# Tuning an antibody against archaeal Pcc1

An arginine stood on a helix of the archaeal transcription factor Pcc1, its long, positively charged side chain set among phenylalanines, leucines and a valine. This patch and its neighbouring strands were the site for an antibody Fv. Every structure and binding effect described here was predicted by a model, and none is an experimental result.

Target sequence: MGLSSEKEKLGIEFTFKLSLPSKRHAEIVYKAIKPETLTPPSYRSRASISMENTTITLKITATDFTSLRAAVNSFLKLLKVSKELIDNLKR

Starting antibody: VH: EVQLVESGGGLVQPGGSLRLSCAASGFTYTRNLNHWVRQAPGKGLEWLGEIDLYNGNTDYADSVKGRFTISADTSKNTAYLQMNSLRAEDTAVYYCARNRYGKPFQGFAYWGQGTLVTVSS VL: DIQMTQSPSSLSASVGDRVTITCRASQDIFSFLAWYQQKPGKAPKLLIYSASSLQSGVPSRFSGSGSGTDFTLTISSLQPEDFATYYCQQVLDLPLTFGQGTKVEIK

Here is the predicted structure of the unmutated complex.
């Protein structure tokens, strides 16, 4: 029962930090990306996102390097899209 | 001291095959990304492919896909590059390289000395 | 595929000069860029990772800057041992790709 999970190796981890021009921009990006961290692109990876002031921190863990690279690339694409949407918003 | 040592280079005819070895020693963790990079005489560096030593997954540059195969024997701390259907343009020094453990996006901190492959009639 | 273009292809400089080498990516690679030094007959040596982080054991006269698509390696005061070819490499997406290299020669 769970022997392999108790001895499971440390996950391979990647941390990405992004500083936005304002707290409002950071909140918009955070809210756009947070739901995607709940359903990551692969079951071999996990993601979490946090926000402090104007800085967003994305943490991704995976069971191997190829899964990590795939997940990182997927989330970086989401970040690009999120920034483009913010740049196009008018209020 | 950590070390990567390539071996198996030499002279081979066009259309021939050759297997290179990359022996790793002194690493605390043996499960890492292992890369192959070549450099033709007087030319720049070309990434050829990688193997993920956690799961055996490989990926290749288009220039060698289908002709070259990367494998590893983790019990021997050795990675391999099997080169088939060799061409004159495959003449190069072949390096193996590794990232620092757990840092796949920080480039290659460890390199072997290289082994020369010459493909000539 | 992400193409990396270095400039210049070669340069001549005197000991003590400030040397600047540029690298341009064909698409946004954020800060996923490494710089290498290679001397004749030797394997490449990692100088800079993550665009601006100095690798352990590398002299502080080397520095990196940039993000997105435009990156720079600077040698603040060129030394005789800095004669080499320098390569940038994007490390974000497969296939990993190097710039074509910049050869630094002494006048």

Antibody residues carry H: or L: for the heavy or light chain, and target residues have no prefix. Numbering runs sequentially along each chain.

At the start, the arginine, Arg69, formed a salt bridge with H:Glu50 and lay against H:Phe105 and L:Leu94. Heavy-chain loops gathered around Phe65, while L:Phe30 and L:Phe32 covered Phe16 and Leu76. Each variant was built on, and compared with, the best design so far, called the reference.

## 1. H:Phe105 and L:Leu92

Mutating H:phenylalanine 105 to leucine and L:leucine 92 to proline weakened predicted binding. H:Phe105 had rested on Phe14, Leu68, Arg69 and Val72, and the backbone of L:Leu92 had hydrogen-bonded to Asn73. The antibody now sat elsewhere, with H:Leu105 on Lys31 and Ala32 and L:Pro92 on Ile28. A smaller side chain or a constrained backbone could each have undermined the original fit. The starting design remained the reference.

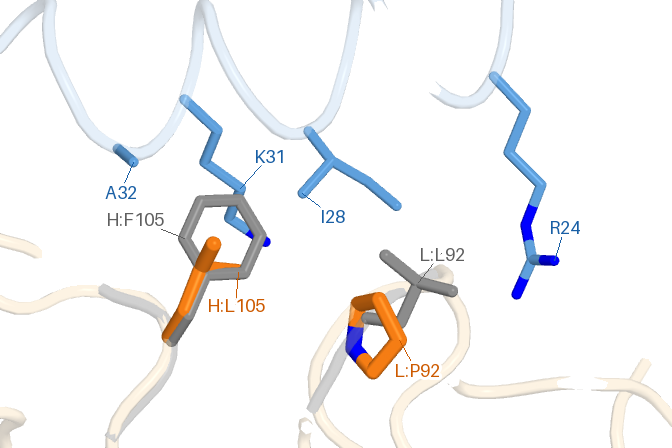
The mutations H:phenylalanine 105 to leucine and L:leucine 92 to proline are shown near Arg24, Ile28, Lys31 and Ala32, with the old binder laid onto the new pose, old side chains gray, new ones orange and target residues blue. Dashes in these pictures mark polar contacts in a single prediction; the text counts only contacts that most of the models share.

## 2. H:Pro104 and L:Asp93

With H:proline 104 to isoleucine and L:aspartate 93 to proline, the modelled interface improved. In CDR-H3, isoleucine kept proline's contacts with Phe65 and Leu68 and also reached Arg69, plausibly because a branched hydrocarbon covered more of this nonpolar surface. L:Pro93 only grazed Asn73, as aspartate had, and H:Asp52 stopped packing against Thr66. Both mutations were carried forward.

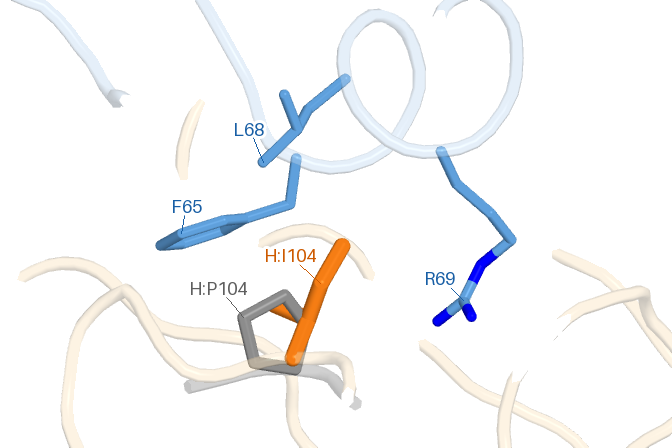
The mutation H:proline 104 to isoleucine is shown with Phe65, Leu68 and Arg69.

## 3. H:Thr30, H:Asp52 and L:Phe30

This variant combined H:threonine 30 to leucine, H:aspartate 52 to leucine and L:phenylalanine 30 to glutamine. Predicted binding was far weaker, and no reliable pose emerged. H:Thr30 had merely brushed Glu8, but H:Asp52 had hydrogen-bonded to Thr66 and the backbone of Phe65, which a leucine side chain cannot do. Polar glutamine also replaced a ring lying on Phe16, Leu76, Leu79 and Lys80. Either loss might have mattered, and the reference stood.

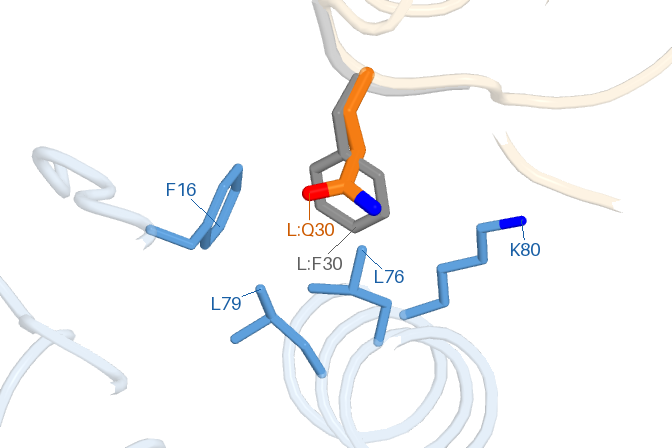
The mutation L:phenylalanine 30 to glutamine is laid onto the earlier pose beside Phe16, Leu76, Leu79 and Lys80.

## 4. H:Asp52 and H:Tyr54

The modelled interface deteriorated after H:aspartate 52 to phenylalanine and H:tyrosine 54 to arginine, both in CDR-H2. H:Phe52 removed a negative charge near Asp64 and settled against Ile12, Asp64 and Phe65. H:Arg54 formed a salt bridge with Glu8, where tyrosine had lacked a lasting contact. However, the aspartate's hydrogen bonds disappeared and H:Ile104 left Leu68. These losses may have outweighed the gains, which included a hydrogen bond from H:Asp59 to Thr66. Neither mutation was kept.

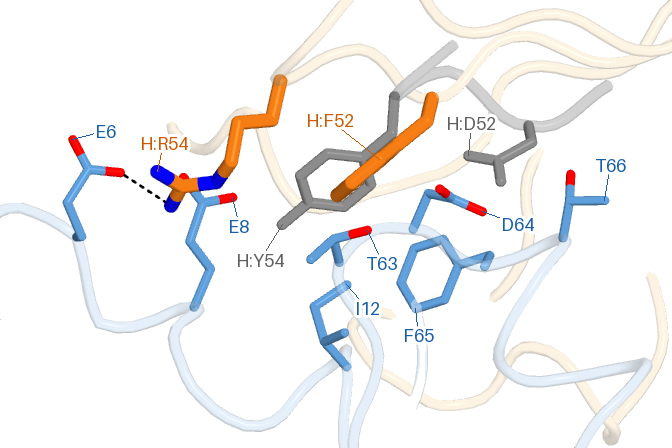
The mutations H:aspartate 52 to phenylalanine and H:tyrosine 54 to arginine appear among Glu6, Glu8, Ile12, Thr63, Asp64, Phe65 and Thr66.

## 5. H:Phe105 and L:Phe30

Pairing H:phenylalanine 105 to tyrosine with L:phenylalanine 30 to lysine made predicted binding much weaker. The model could not place the antibody with confidence, so the explanation rested on the old contacts. Tyrosine would bring a hydroxyl toward Phe14 and Val72, while lysine would put a positive charge on a hydrophobic patch beside Lys80. The variant was discarded.

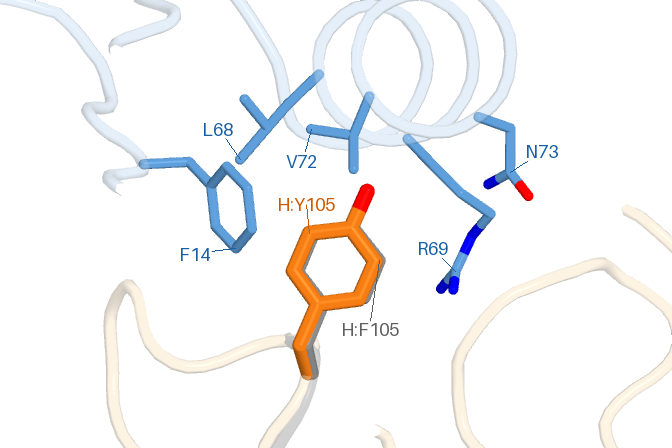
The mutation H:phenylalanine 105 to tyrosine is laid onto the earlier pose with Phe14, Leu68, Arg69, Val72 and Asn73.

## 6. H:Phe105 and L:Leu94

Next came H:phenylalanine 105 to tryptophan and L:leucine 94 to arginine, and the modelled interface deteriorated sharply, leaving no dependable pose. Both original residues had touched Arg69. Tryptophan may have been too bulky for the space beside Phe14 and Val72, and the new arginine may have repelled Arg69. The reference was unchanged.

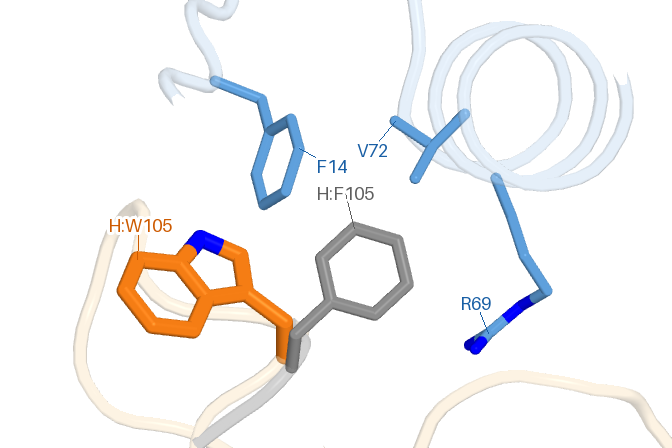
The mutation H:phenylalanine 105 to tryptophan is laid onto the earlier pose with Phe14, Arg69 and Val72.

## 7. L:Phe30 and L:Leu94

Predicted binding became stronger with L:phenylalanine 30 to tryptophan and L:leucine 94 to tyrosine. The larger ring in CDR-L1 retained Phe16, Leu76, Leu79 and Lys80 and extended to Leu18, suggesting that the patch had room to spare. L:Tyr94 lay against Arg69 as leucine had, but offered an aromatic face, which generally suits arginine's flat, charged end. Their separate contributions were unresolved, and the pair entered the reference.

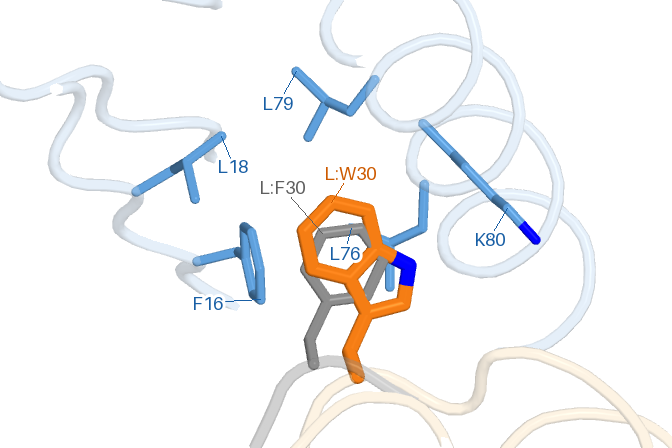
The mutation L:phenylalanine 30 to tryptophan is shown with Phe16, Leu18, Leu76, Leu79 and Lys80.

## 8. H:Tyr54, L:Leu92 and L:Pro93

Together, H:tyrosine 54 to glutamine, L:leucine 92 to aspartate and L:proline 93 to tryptophan left predicted binding far weaker. L:Leu92 had contacted Asn73 and hydrogen-bonded to Arg69 through its backbone, while the other residues had made only glancing contacts.

The antibody moved to another surface. There L:Asp92 formed salt bridges with Arg24 and Lys31, L:Trp93 lay against Glu27, Tyr30, Lys31 and Met51, and H:Gln54 bonded to the backbone of Thr37 and Ala47. Attractive contacts in a different pose evidently did not replace the original fit, and the variant was dropped.

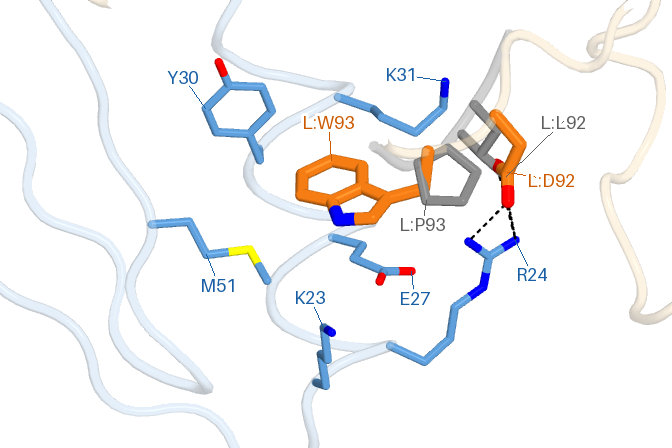
The mutations L:leucine 92 to aspartate and L:proline 93 to tryptophan are shown near Lys23, Arg24, Glu27, Tyr30, Lys31 and Met51, with the old binder laid onto the new pose.

## 9. L:Asp28 and L:Pro93

Changing L:aspartate 28 to tyrosine and L:proline 93 to aspartate left predicted binding about the same. Tyrosine leaned on Lys80 just as aspartate had. The restored L:Asp93 met Asn73 more fully than proline, and the backbone of L:Leu92 regained its hydrogen bond to that residue. These adjustments brought no clear net benefit, so the reference stayed.

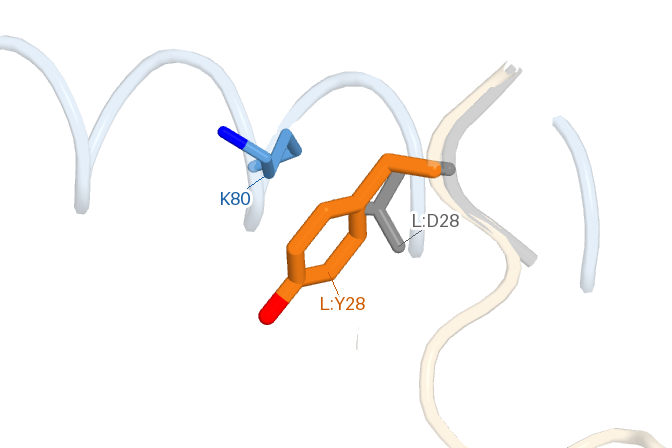
The mutation L:aspartate 28 to tyrosine is shown beside Lys80.

## 10. H:Tyr29, H:Tyr54 and L:Leu96

The modelled interface deteriorated severely with H:tyrosine 29 to phenylalanine, H:tyrosine 54 to isoleucine and L:leucine 96 to histidine. No trustworthy pose remained. The old contacts hardly explained this: H:Tyr29 had no persistent partner, H:Tyr54 skimmed Thr63 and L:Leu96 skimmed Arg69. Altered loop support or a polar ring near Arg69 were possible causes. None of the mutations was retained.

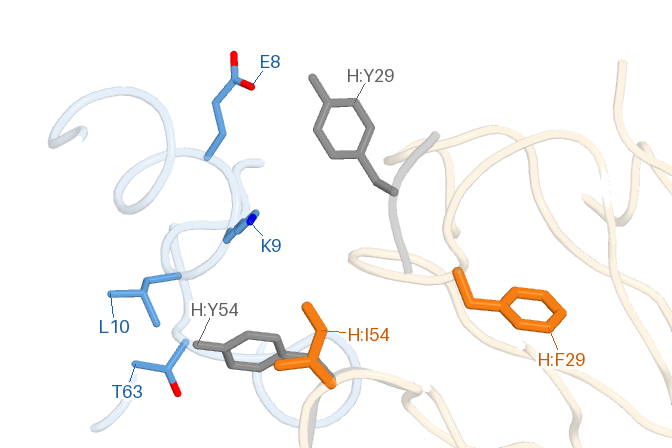
The mutations H:tyrosine 54 to isoleucine and H:tyrosine 29 to phenylalanine are laid onto the earlier pose near Glu8, Lys9, Leu10 and Thr63.

## 11. H:Phe105 and L:Tyr94

A variant with H:phenylalanine 105 to tyrosine and L:tyrosine 94 to glycine had much weaker predicted binding and an uncertain pose. Glycine removed a side chain from Arg69, and tyrosine again added a hydroxyl near Phe14, Leu68 and Val72. As in variant 5, H:Tyr105 fell under suspicion, but it had a potentially damaging companion each time. The reference held.

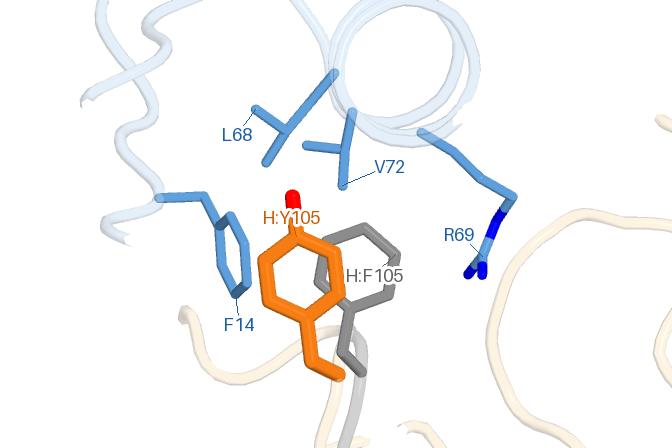
The mutation H:phenylalanine 105 to tyrosine is laid onto the earlier pose with Phe14, Leu68, Arg69 and Val72.

## 12. H:Ala109, L:Trp30 and L:Tyr94

Here H:alanine 109 to serine accompanied L:tryptophan 30 to phenylalanine and L:tyrosine 94 to leucine, and predicted binding weakened. H:109 had no stable target contact with either side chain. The smaller L:Phe30 lost Leu18, and although L:Leu94 still touched Arg69, the backbone hydrogen bond from L:Val91 to that arginine vanished. A restored salt bridge between H:Glu50 and Arg69 and a backbone bond from L:Asp28 to Lys80 apparently did not compensate. The reference was kept.

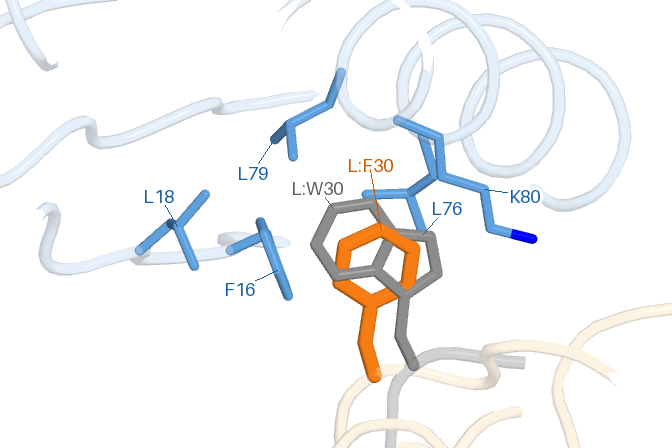
The mutation L:tryptophan 30 to phenylalanine is shown with Phe16, Leu18, Leu76, Leu79 and Lys80.

## 13. H:Ile104, L:Trp30 and L:Tyr94

When H:isoleucine 104 to valine joined L:tryptophan 30 to phenylalanine and L:tyrosine 94 to leucine, the modelled interface deteriorated. The shorter valine held Phe65 but fell short of Leu68 and Arg69. The Leu18 contact and the L:Val91 hydrogen bond were lost again, while H:Glu50 bridged to Arg69 and H:Asp52 bonded to Thr66. The repeated decline supported keeping L:Trp30 and L:Tyr94 as a pair, though valine's own effect was unclear. This variant was set aside.

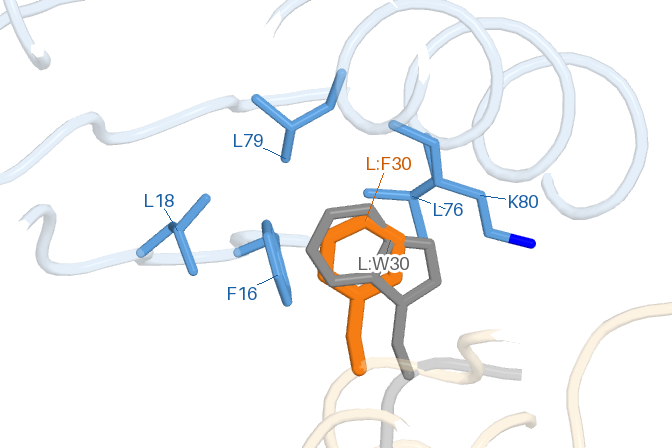
The mutation L:tryptophan 30 to phenylalanine appears against Phe16, Leu18, Leu76, Leu79 and Lys80.

## 14. H:Asn99, L:Asp28 and L:Pro93

Combining H:asparagine 99 to phenylalanine, L:aspartate 28 to tyrosine and L:proline 93 to aspartate strengthened predicted binding. The light-chain contacts with Lys80 and Asn73 matched those of variant 9, which had been neutral against the same reference. That pointed to H:Phe99, at least in this combination. It touched Arg69 only lightly, where asparagine had no steady partner, but H:Tyr101 now rested on Phe65. The new ring may therefore have helped by positioning CDR-H3. This variant became the reference.

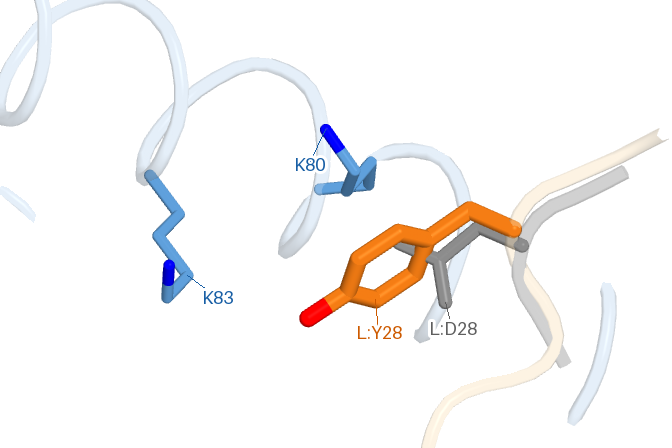
The mutation L:aspartate 28 to tyrosine is shown with Lys80 and Lys83.

## 15. H:Asn57 and H:Tyr101

After H:asparagine 57 to histidine and H:tyrosine 101 to asparagine, predicted binding was essentially unchanged. H:57 stayed at the fringe of Thr66. H:Asn101 gave up the Phe65 contact, while H:Arg31 gained one with Ile12. Either these effects balanced, or H:Tyr101 contributed little, which would leave the gain in variant 14 largely unexplained. The reference remained in place.

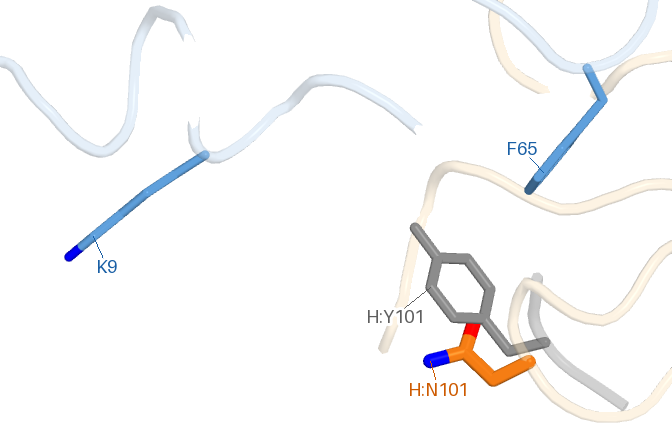
The mutation H:tyrosine 101 to asparagine is shown near Lys9 and Phe65.

## What Pcc1 asked of an antibody

Variant 14 was the best overall, with a confidently modelled interface and far stronger predicted binding than the start. It carried H:Phe99, H:Ile104, L:Tyr28, L:Trp30 and L:Tyr94, with L:93 back at its original aspartate.

Final antibody: VH: EVQLVESGGGLVQPGGSLRLSCAASGFTYTRNLNHWVRQAPGKGLEWLGEIDLYNGNTDYADSVKGRFTISADTSKNTAYLQMNSLRAEDTAVYYCARFRYGKIFQGFAYWGQGTLVTVSS VL: DIQMTQSPSSLSASVGDRVTITCRASQYIWSFLAWYQQKPGKAPKLLIYSASSLQSGVPSRFSGSGSGTDFTLTISSLQPEDFATYYCQQVLDYPLTFGQGTKVEIK

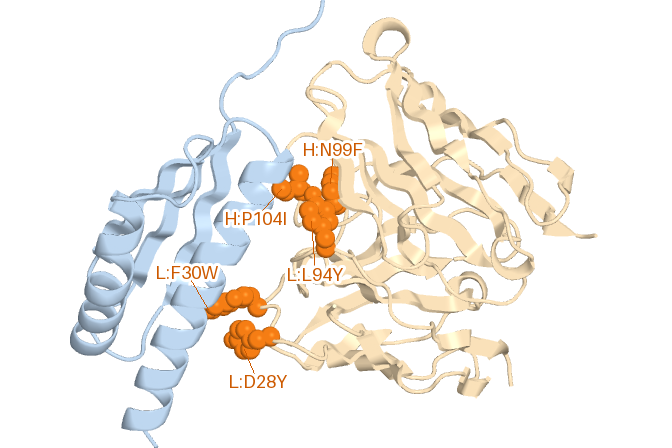
The whole final complex is shown with the target pale blue, the binder pale orange and side chains that differ from the start as orange spheres.

The predictions favored broad hydrophobic coverage on both sides of Arg69. On one side, isoleucine at H:104 spanned Phe65 and Leu68, and phenylalanine at H:105 fitted against Phe14 and Val72. On the other, tryptophan at L:30 covered Phe16, Leu18, Leu76 and Leu79, beside L:Phe32. Arg69 itself was best served by uncharged neighbours, including tyrosine at L:94, and by backbone hydrogen bonds from H:104, L:91 and L:92. Phenylalanine at H:99 appeared to help despite little direct contact, whereas L:28, L:93, H:57 and H:101 seemed more tolerant.

The predictions disfavored variants that replaced H:Phe105 or L:Leu92, put polar or charged side chains at L:30, placed arginine or glycine at L:94, or made H:52 hydrophobic. Because those mutations always came with others, each remained a warning with some doubt attached. Overall, the modelled site rewarded well-fitted nonpolar and aromatic side chains that preserved the pose, and new salt bridges did not make up for losing that fit.